User: The target is the PrcB C-terminal domain-containing protein from Polycladomyces.

Target sequence: MPERKESRGFKLITRRQEQRLPPSVFRWLSQYKKKKGAHLYDYDNRRYLLITLGEKPNAGYRLQLVKVEKGHNDTRIVVKVLSPAPGFVYPQIVTVPYLLAIVTGTPKVVDEATDALF

Starting minibinder sequence: DEEEEDYTEEELRYARAIKREFGGSFDEFLRELRRALKEGEIEVVVQLGKKRYLFIYESLEQAARYARLFERLR

A model of the two together, with the target as the first chain:
């Protein structure tokens, strides 16, 4: 079983699980997936979080979950944005790097490199 | 595995582009991806002539899911 950055109040949704989402959630995901940022959606007593880079011009862009930090009354979700590295070749295909999760509360999504809110 | 699910259009498009990019070297790419998975790595470098490709997956699960797709496309 692969290691997951899973904690109480945060659970990543895999691409396999994504195909089993309620239609309403899937429509929301489709609507917002290309809009860079962090988006929340409440449906059927669950809160969904979408973290997306939007459309990117090649496969050299990636979004990685680094960690989930639990504070006293908050949750911080730290992500890493990977850009094309010099000296490497990437398939030239439009991609939409994103992470999808079920969360509780209103987590803060933070870029690891800048410590800025996503 | 018979439990492999439908892939999204984006996954299929990506996998086909990779197969096209590597051409006759696709088996070498797949071997390197499988090696990386066994080592628990999500960053895969593949050298093809003078070109170096860097593939960075979101997770081991995503990489394994793509490896299964690539295998089916062989």
């Amino acid at each position: 079983m692969p290691e997951r950055k899973e904690s109480r109040g945060f659970k990543l949704i895999t691409r396999r699980q994504e195909q089993r989402l309620p239609p309403s959630v899937f429509r929301w995901l489709s609507q917002y997936k290309k809009k860079k940022g962090a988006h929340l959606y409440d449906y059927d007593n669950r809160r969904y979080l979408l973290i997306t880079l939007g459309e990117k011009p090649n496969a050299g862009y990636r979004l990685q979950l680094v960690k989930v930090e639990k504070g006293h009354n908050d949750t911080r979700i730290v992500v890493k944005v990977l850009s094309p590295a010099p000296g490497f070749v990437y398939p030239q295909i439009v991609t939409v790097p994103y992470l999808l999760a079920i969360v509780t509360g209103t987590p803060k999504v933070v870029d690891e490199a800048t410590d800025a809110l996503f | 595995d018979e439990e492999e699910e439908d892939y999204t259009e984006e996954e299929l498009r990506y996998a086909r582009a990779i197969k096209r990019e590597f051409g006759g070297s696709f088996d070498e790419f797949l071997r390197e991806l499988r090696r990386a998975l066994k080592e628990g790595e999500i960053e895969v470098v593949v050298q093809l002539g003078k070109k170096r490709y860097l593939f960075i997956y979101e997770s081991l699960e995503q990489a394994a899911r793509y490896a299964r797709l690539f295998e089916r496309l062989r």

All structures and effects here are computed predictions, not laboratory measurements.

What does p.Ile56Leu do to the binder?

Model: Ile56, in the binder's second strand, rests against target Arg62. Predicted binding is essentially unchanged, so the starting design remains the parent sequence. Leucine keeps the contact and adds a backbone hydrogen bond to Arg62, suggesting that either of these similarly sized hydrophobic residues fits.

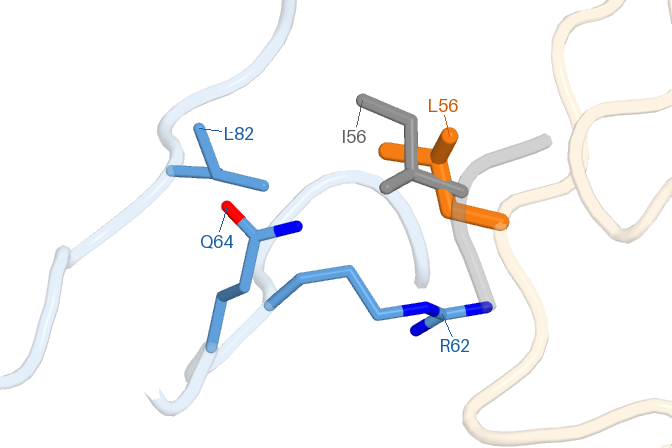
Binder p.Ile56Leu near target Arg62, Gln64 and Leu82, with the old side chain gray, the new one orange and target residues blue. Only one of the repeated predictions is pictured each time, with dashes for its possible hydrogen bonds; a bond that most other predictions lack is treated as absent in the text.

User: What about p.Tyr14Ile with p.Arg65Tyr?

Model: Tyr14, in the binder's first helix, touches target Ile93, while Arg65 in its third helix lies near the like-charged target Arg16. The modelled interaction gets much weaker, and the candidate has no reliable placement on the target. Losing the aromatic surface against Ile93 may matter, but either mutation could be responsible.

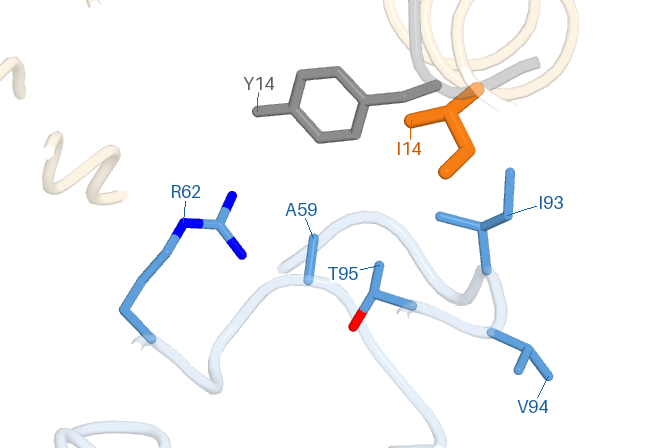
Binder p.Tyr14Ile overlaid on the parent pose, with target Ala59, Arg62, Ile93, Val94 and Thr95.

User: How does a candidate with p.Phe55Ser and p.Ile56Tyr fare?

Model: These neighbours in the binder's second strand contact target Pro91 and Arg62, respectively. Predicted binding is far weaker, with no dependable arrangement of the complex. Serine may leave the proline without a hydrophobic partner, and tyrosine may crowd a site that accepts leucine.

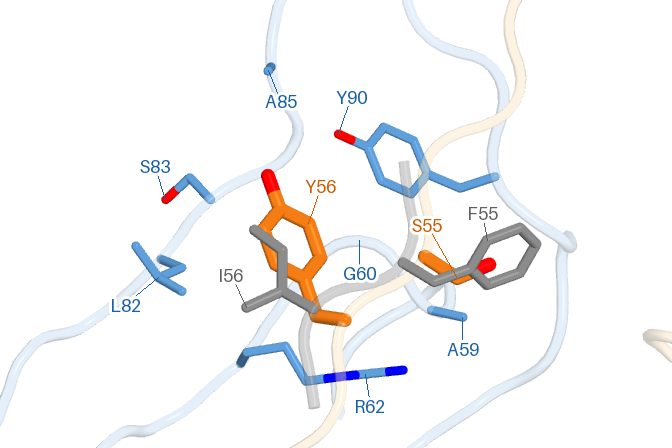
Binder p.Phe55Ser and p.Ile56Tyr overlaid on the parent pose, with target residues including Arg62, Leu82 and Tyr90.

User: And p.Glu10Pro with p.Leu54Tyr?

Model: Binder Glu10, in the first helix, forms a salt bridge with target Lys33, and Leu54 in the second strand lies against target Phe88 and Tyr90. The pair is predicted to impair binding severely, leaving the new contacts uncertain. Proline removes the charge and could distort the helix, while tyrosine may be too bulky beside the target's rings.

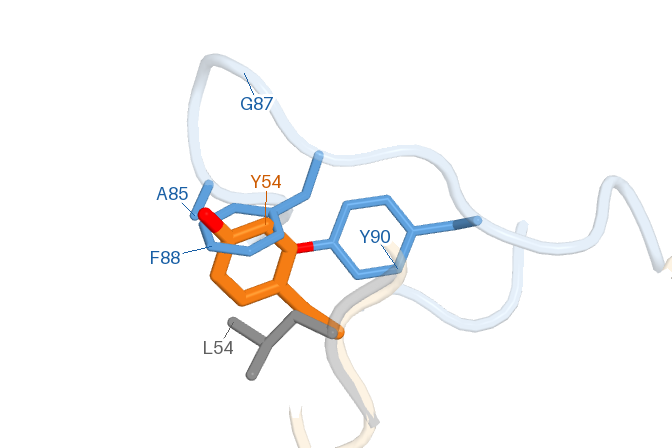
Binder p.Leu54Tyr overlaid on the parent pose, with target Ala85, Gly87, Phe88 and Tyr90.

User: What happens with p.Glu5Ile and p.Glu11Arg?

Model: Glu5, in a binder loop, makes a salt bridge with target Arg16, and Glu11 in the first helix just grazes target Arg15. The modelled interaction gets far weaker, and no clear binding mode emerges. Removing acidic groups and adding a positive charge probably suits this arginine-rich patch poorly.

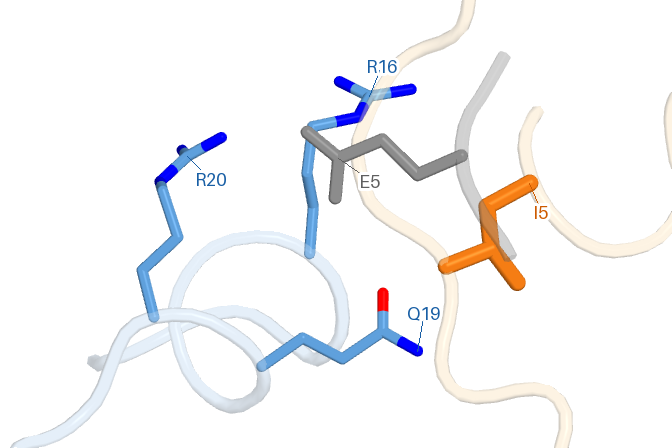
Binder p.Glu5Ile overlaid on the parent pose, with target Arg16, Gln19 and Arg20.

User: What about p.Glu11Tyr with p.Arg65Lys?

Model: Binder Glu11 sits at the edge of target Arg15, and binder Arg65 is close to target Arg16. Predicted binding is weaker, and the candidate's position is uncertain. Lysine preserves the positive charge, so the lost glutamate is a plausible cause, though the two effects cannot be separated.

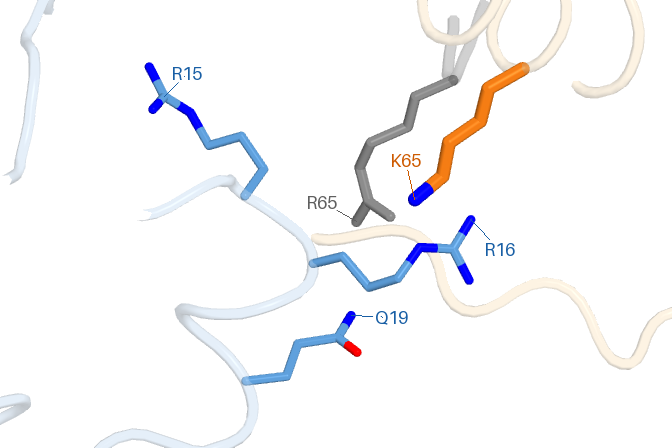
Binder p.Arg65Lys with target Arg15, Arg16 and Gln19.

User: What does p.Arg68Thr do?

Model: Arg68, in the binder's third helix, also brings a positive charge near target Arg16. The modelled interaction stays about as strong, and the mutation is not kept. Threonine makes no lasting target contact, and binder Phe55 and Ile56 lose their packing against target Pro91 and Arg62. Those losses may offset any relief from repulsion.

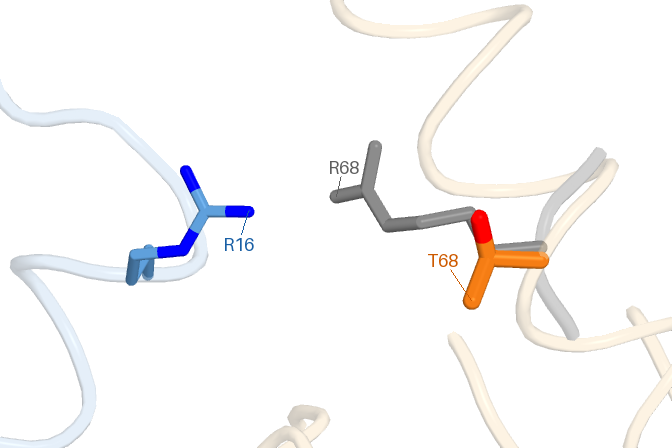
Binder p.Arg68Thr with target Arg16.

User: How about p.Glu61Tyr?

Model: Glu61, in the binder's third helix, has no persistent contact with the target. The mutation is predicted to impair binding, and the complex cannot be modelled with confidence. The contacts do not explain this, although longer-range attraction to the target's arginines might be reduced.

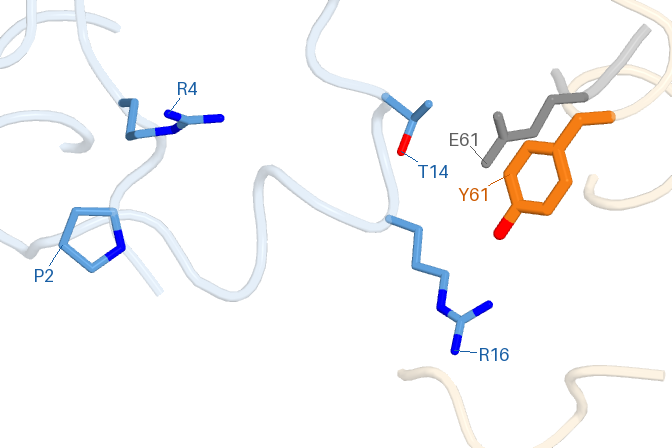
Binder p.Glu61Tyr with target Pro2, Arg4, Thr14 and Arg16.

User: What follows from p.Arg52Gln and p.Phe55Tyr?

Model: In the binder's second strand, Arg52 leans on target Phe88 and shares a backbone hydrogen bond with target Val89, while Phe55 meets target Pro91. Predicted binding is much weaker, with no trustworthy pose. Glutamine could still make the backbone bond, so reduced packing on Phe88 or a poorly accommodated tyrosine hydroxyl seems a likelier cause.

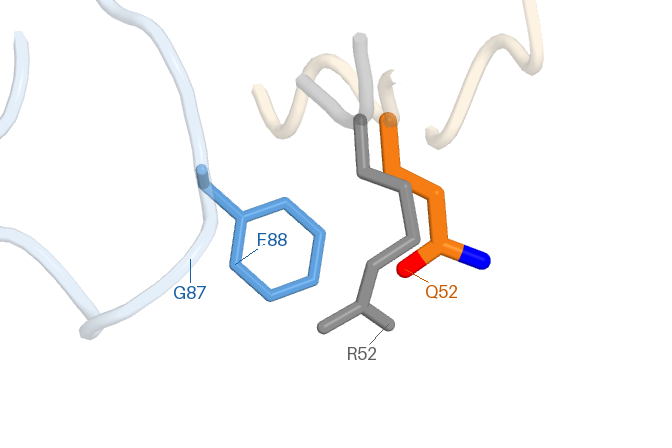
Binder p.Arg52Gln with target Gly87 and Phe88.

User: And p.Leu60Gln?

Model: Leu60, in the binder's third helix, does not consistently touch the target. Predicted binding is about the same, and the parent sequence stays. Glutamine finds no steady partner either, which probably explains why the change in polarity matters little.

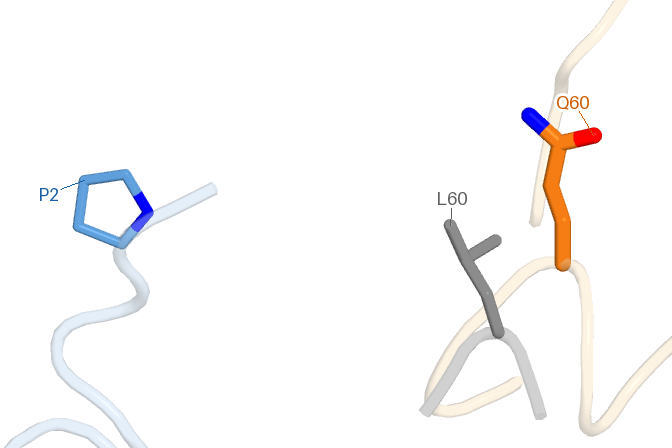
Binder p.Leu60Gln with target Pro2.

User: What does p.Glu11Val do?

Model: Binder Glu11 only brushes target Arg15 from the first helix. With valine, the modelled interaction gets much weaker and has no well-defined geometry. Such a slight contact hardly explains that, but every candidate lacking this glutamate fares worse, suggesting that its charge matters. Valine's low helix propensity may add to the cost.

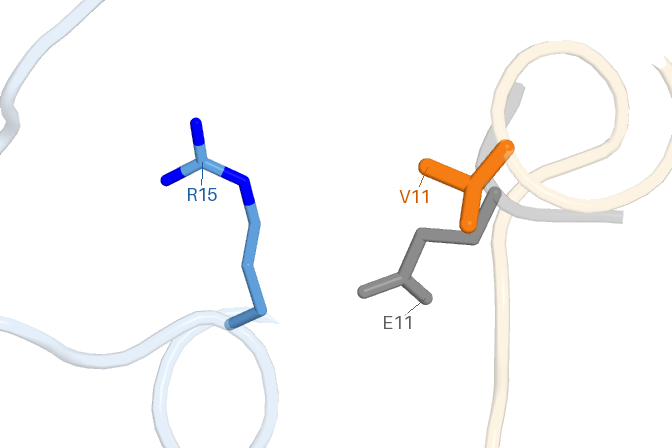
Binder p.Glu11Val overlaid on the parent pose, with target Arg15.

User: How about p.Leu54Gln?

Model: Leu54, in the binder's second strand, rests against target Phe88 and Tyr90. The mutation is predicted to improve binding greatly, and this candidate becomes the parent sequence. Glutamine still touches both rings and adds a hydrogen bond to Tyr90. Its methylene groups probably preserve the packing while its amide supplies a polar interaction that leucine's side chain cannot.

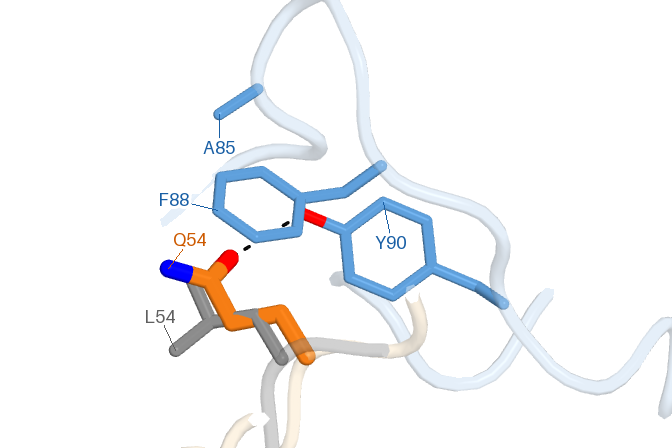
Binder p.Leu54Gln with target Ala85, Phe88 and Tyr90.

User: What happens with p.Glu10Leu and p.Arg13Lys?

Model: In the first helix of the current parent sequence, Glu10 pairs with target Lys33 and Arg13 lies against target Ile93. Predicted binding is weaker, so neither mutation is kept. Leu10 touches target Val96 in place of the salt bridge, and Lys13 has no stable contact. Binder Asp6 gains a backbone hydrogen bond to target Gln19, but binder Glu5 loses its salt bridge with target Arg16. The new contacts apparently fail to make up for the lost ones.

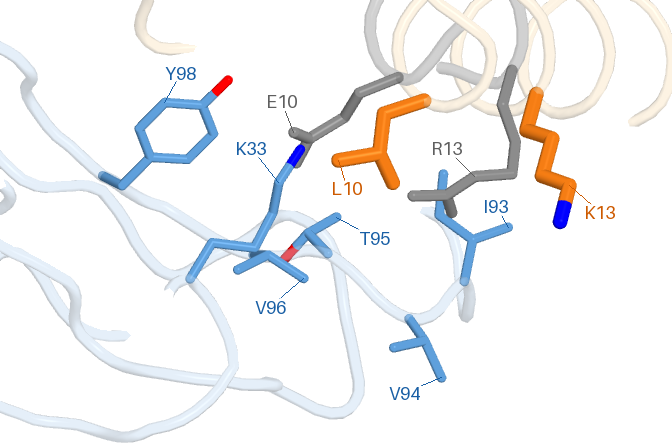
Binder p.Glu10Leu and p.Arg13Lys with target residues including Lys33, Ile93 and Val96.

User: What about p.Ala17His with p.Glu58Gln?

Model: Ala17, in the binder's first helix, touches target Ile93, and Glu58, in a binder loop, forms a salt bridge with target Arg15. The modelled interaction gets stronger, and both mutations join the parent sequence. His17 reaches target Pro91 as well as Ile93, while Gln58 trades the salt bridge for a hydrogen bond to the backbone of target Tyr98. Binder Tyr53 gains packing against target Tyr90 and Pro91, and binder Gln54 gains a backbone-to-backbone hydrogen bond with target Val89. The binder seems to fit this target loop more closely, though neither mutation can be credited alone.

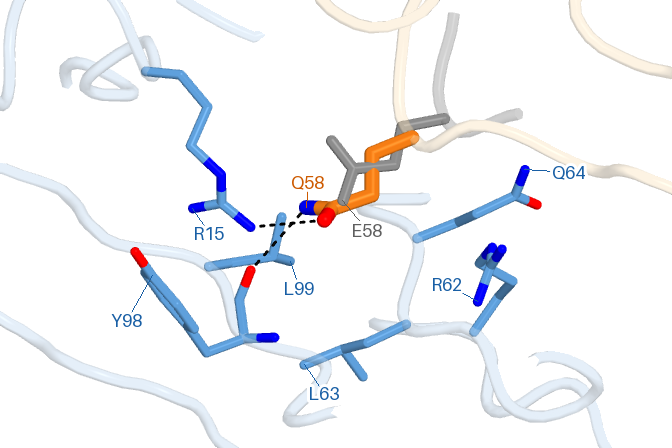
Binder p.Glu58Gln with target Arg15, Arg62, Leu63, Gln64, Tyr98 and Leu99.

User: How do p.Glu4Val and p.Arg52Tyr fare?

Model: Glu4, in a binder loop, makes a backbone hydrogen bond to target Gln19 and a salt bridge with target Arg20. Binder Arg52 contacts target Phe88 and the backbone of Val89. Together the mutations are predicted to impair binding sharply, and no convincing pose remains. Losing the charge pair, replacing a flexible arginine with a rigid ring, or both may be responsible.

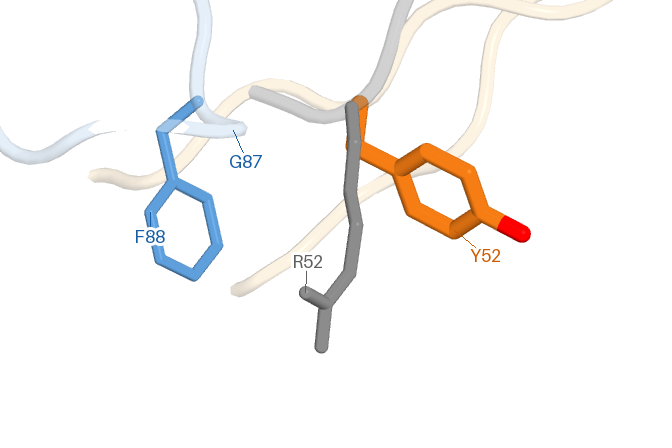
Binder p.Arg52Tyr overlaid on the parent pose, with target Gly87 and Phe88.

User: What does p.Glu61Tyr do in this parent sequence?

Model: Binder Glu61 now touches target Thr14 from the third helix. Predicted binding is far weaker, and the mutation is dropped. Tyrosine lies against target Arg15 and Arg16, but it fares poorly in both backgrounds, suggesting that this positive patch prefers a nearby acid to a bulky neutral ring.

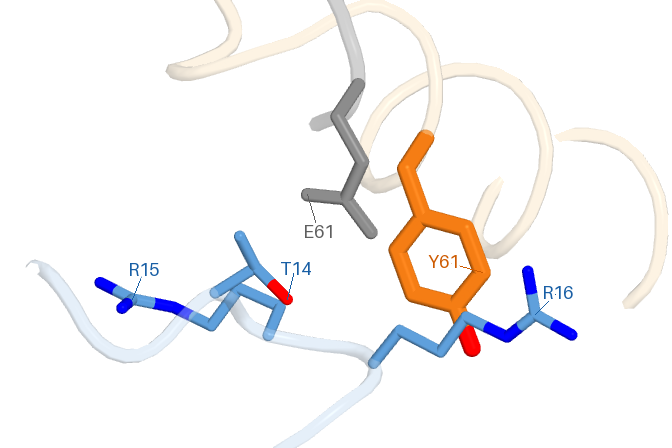
Binder p.Glu61Tyr with target Thr14, Arg15 and Arg16.

User: Which design is best overall, and what does this target want from a binder?

Model: The candidate carrying p.Ala17His, p.Leu54Gln and p.Glu58Gln leads, with a confidently modelled interface and much stronger predicted binding than the start.

Final sequence: DEEEEDYTEEELRYARHIKREFGGSFDEFLRELRRALKEGEIEVVVQLGKKRYQFIYQSLEQAARYARLFERLR

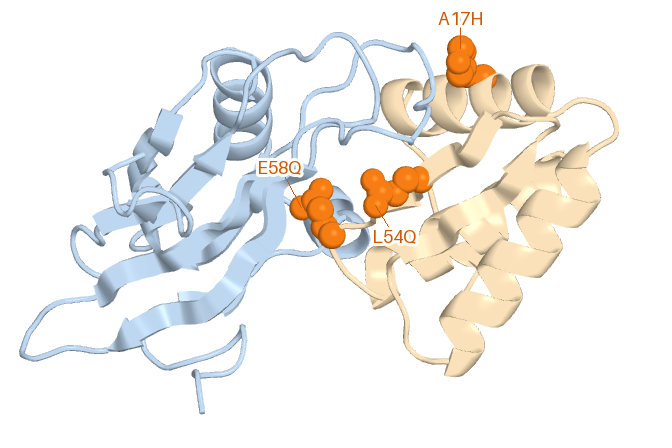
The final complex, with the target pale blue, the binder pale orange and side chains that differ from the start as orange spheres.

The predictions favor a close fit to the target loop from Phe88 to Ile93. Binder residues 51 to 55 run along it, pairing backbones with target Val89, while binder Arg13, His17, Ile18 and Val45 add packing. The clearest preference is glutamine at binder position 54, which both packs and hydrogen-bonds. His17 and Gln58 are favored as a pair, and position 56 accepts isoleucine or leucine in the starting design. The binder's long Arg52 and aromatic Tyr14 and Phe55 seem worth keeping, although that evidence comes only from paired mutations.

The predictions also favor glutamates facing the target's positive charges: binder Glu4, Glu5 and Glu10 pair with target Arg20, Arg16 and Lys33, respectively, and binder Glu11 and Glu61 appear to matter despite modest contacts. They argue against replacing these acids with hydrophobic or positive residues, and for caution with new tyrosines in the second strand, since every candidate carrying one has much weaker predicted binding, though always alongside another mutation.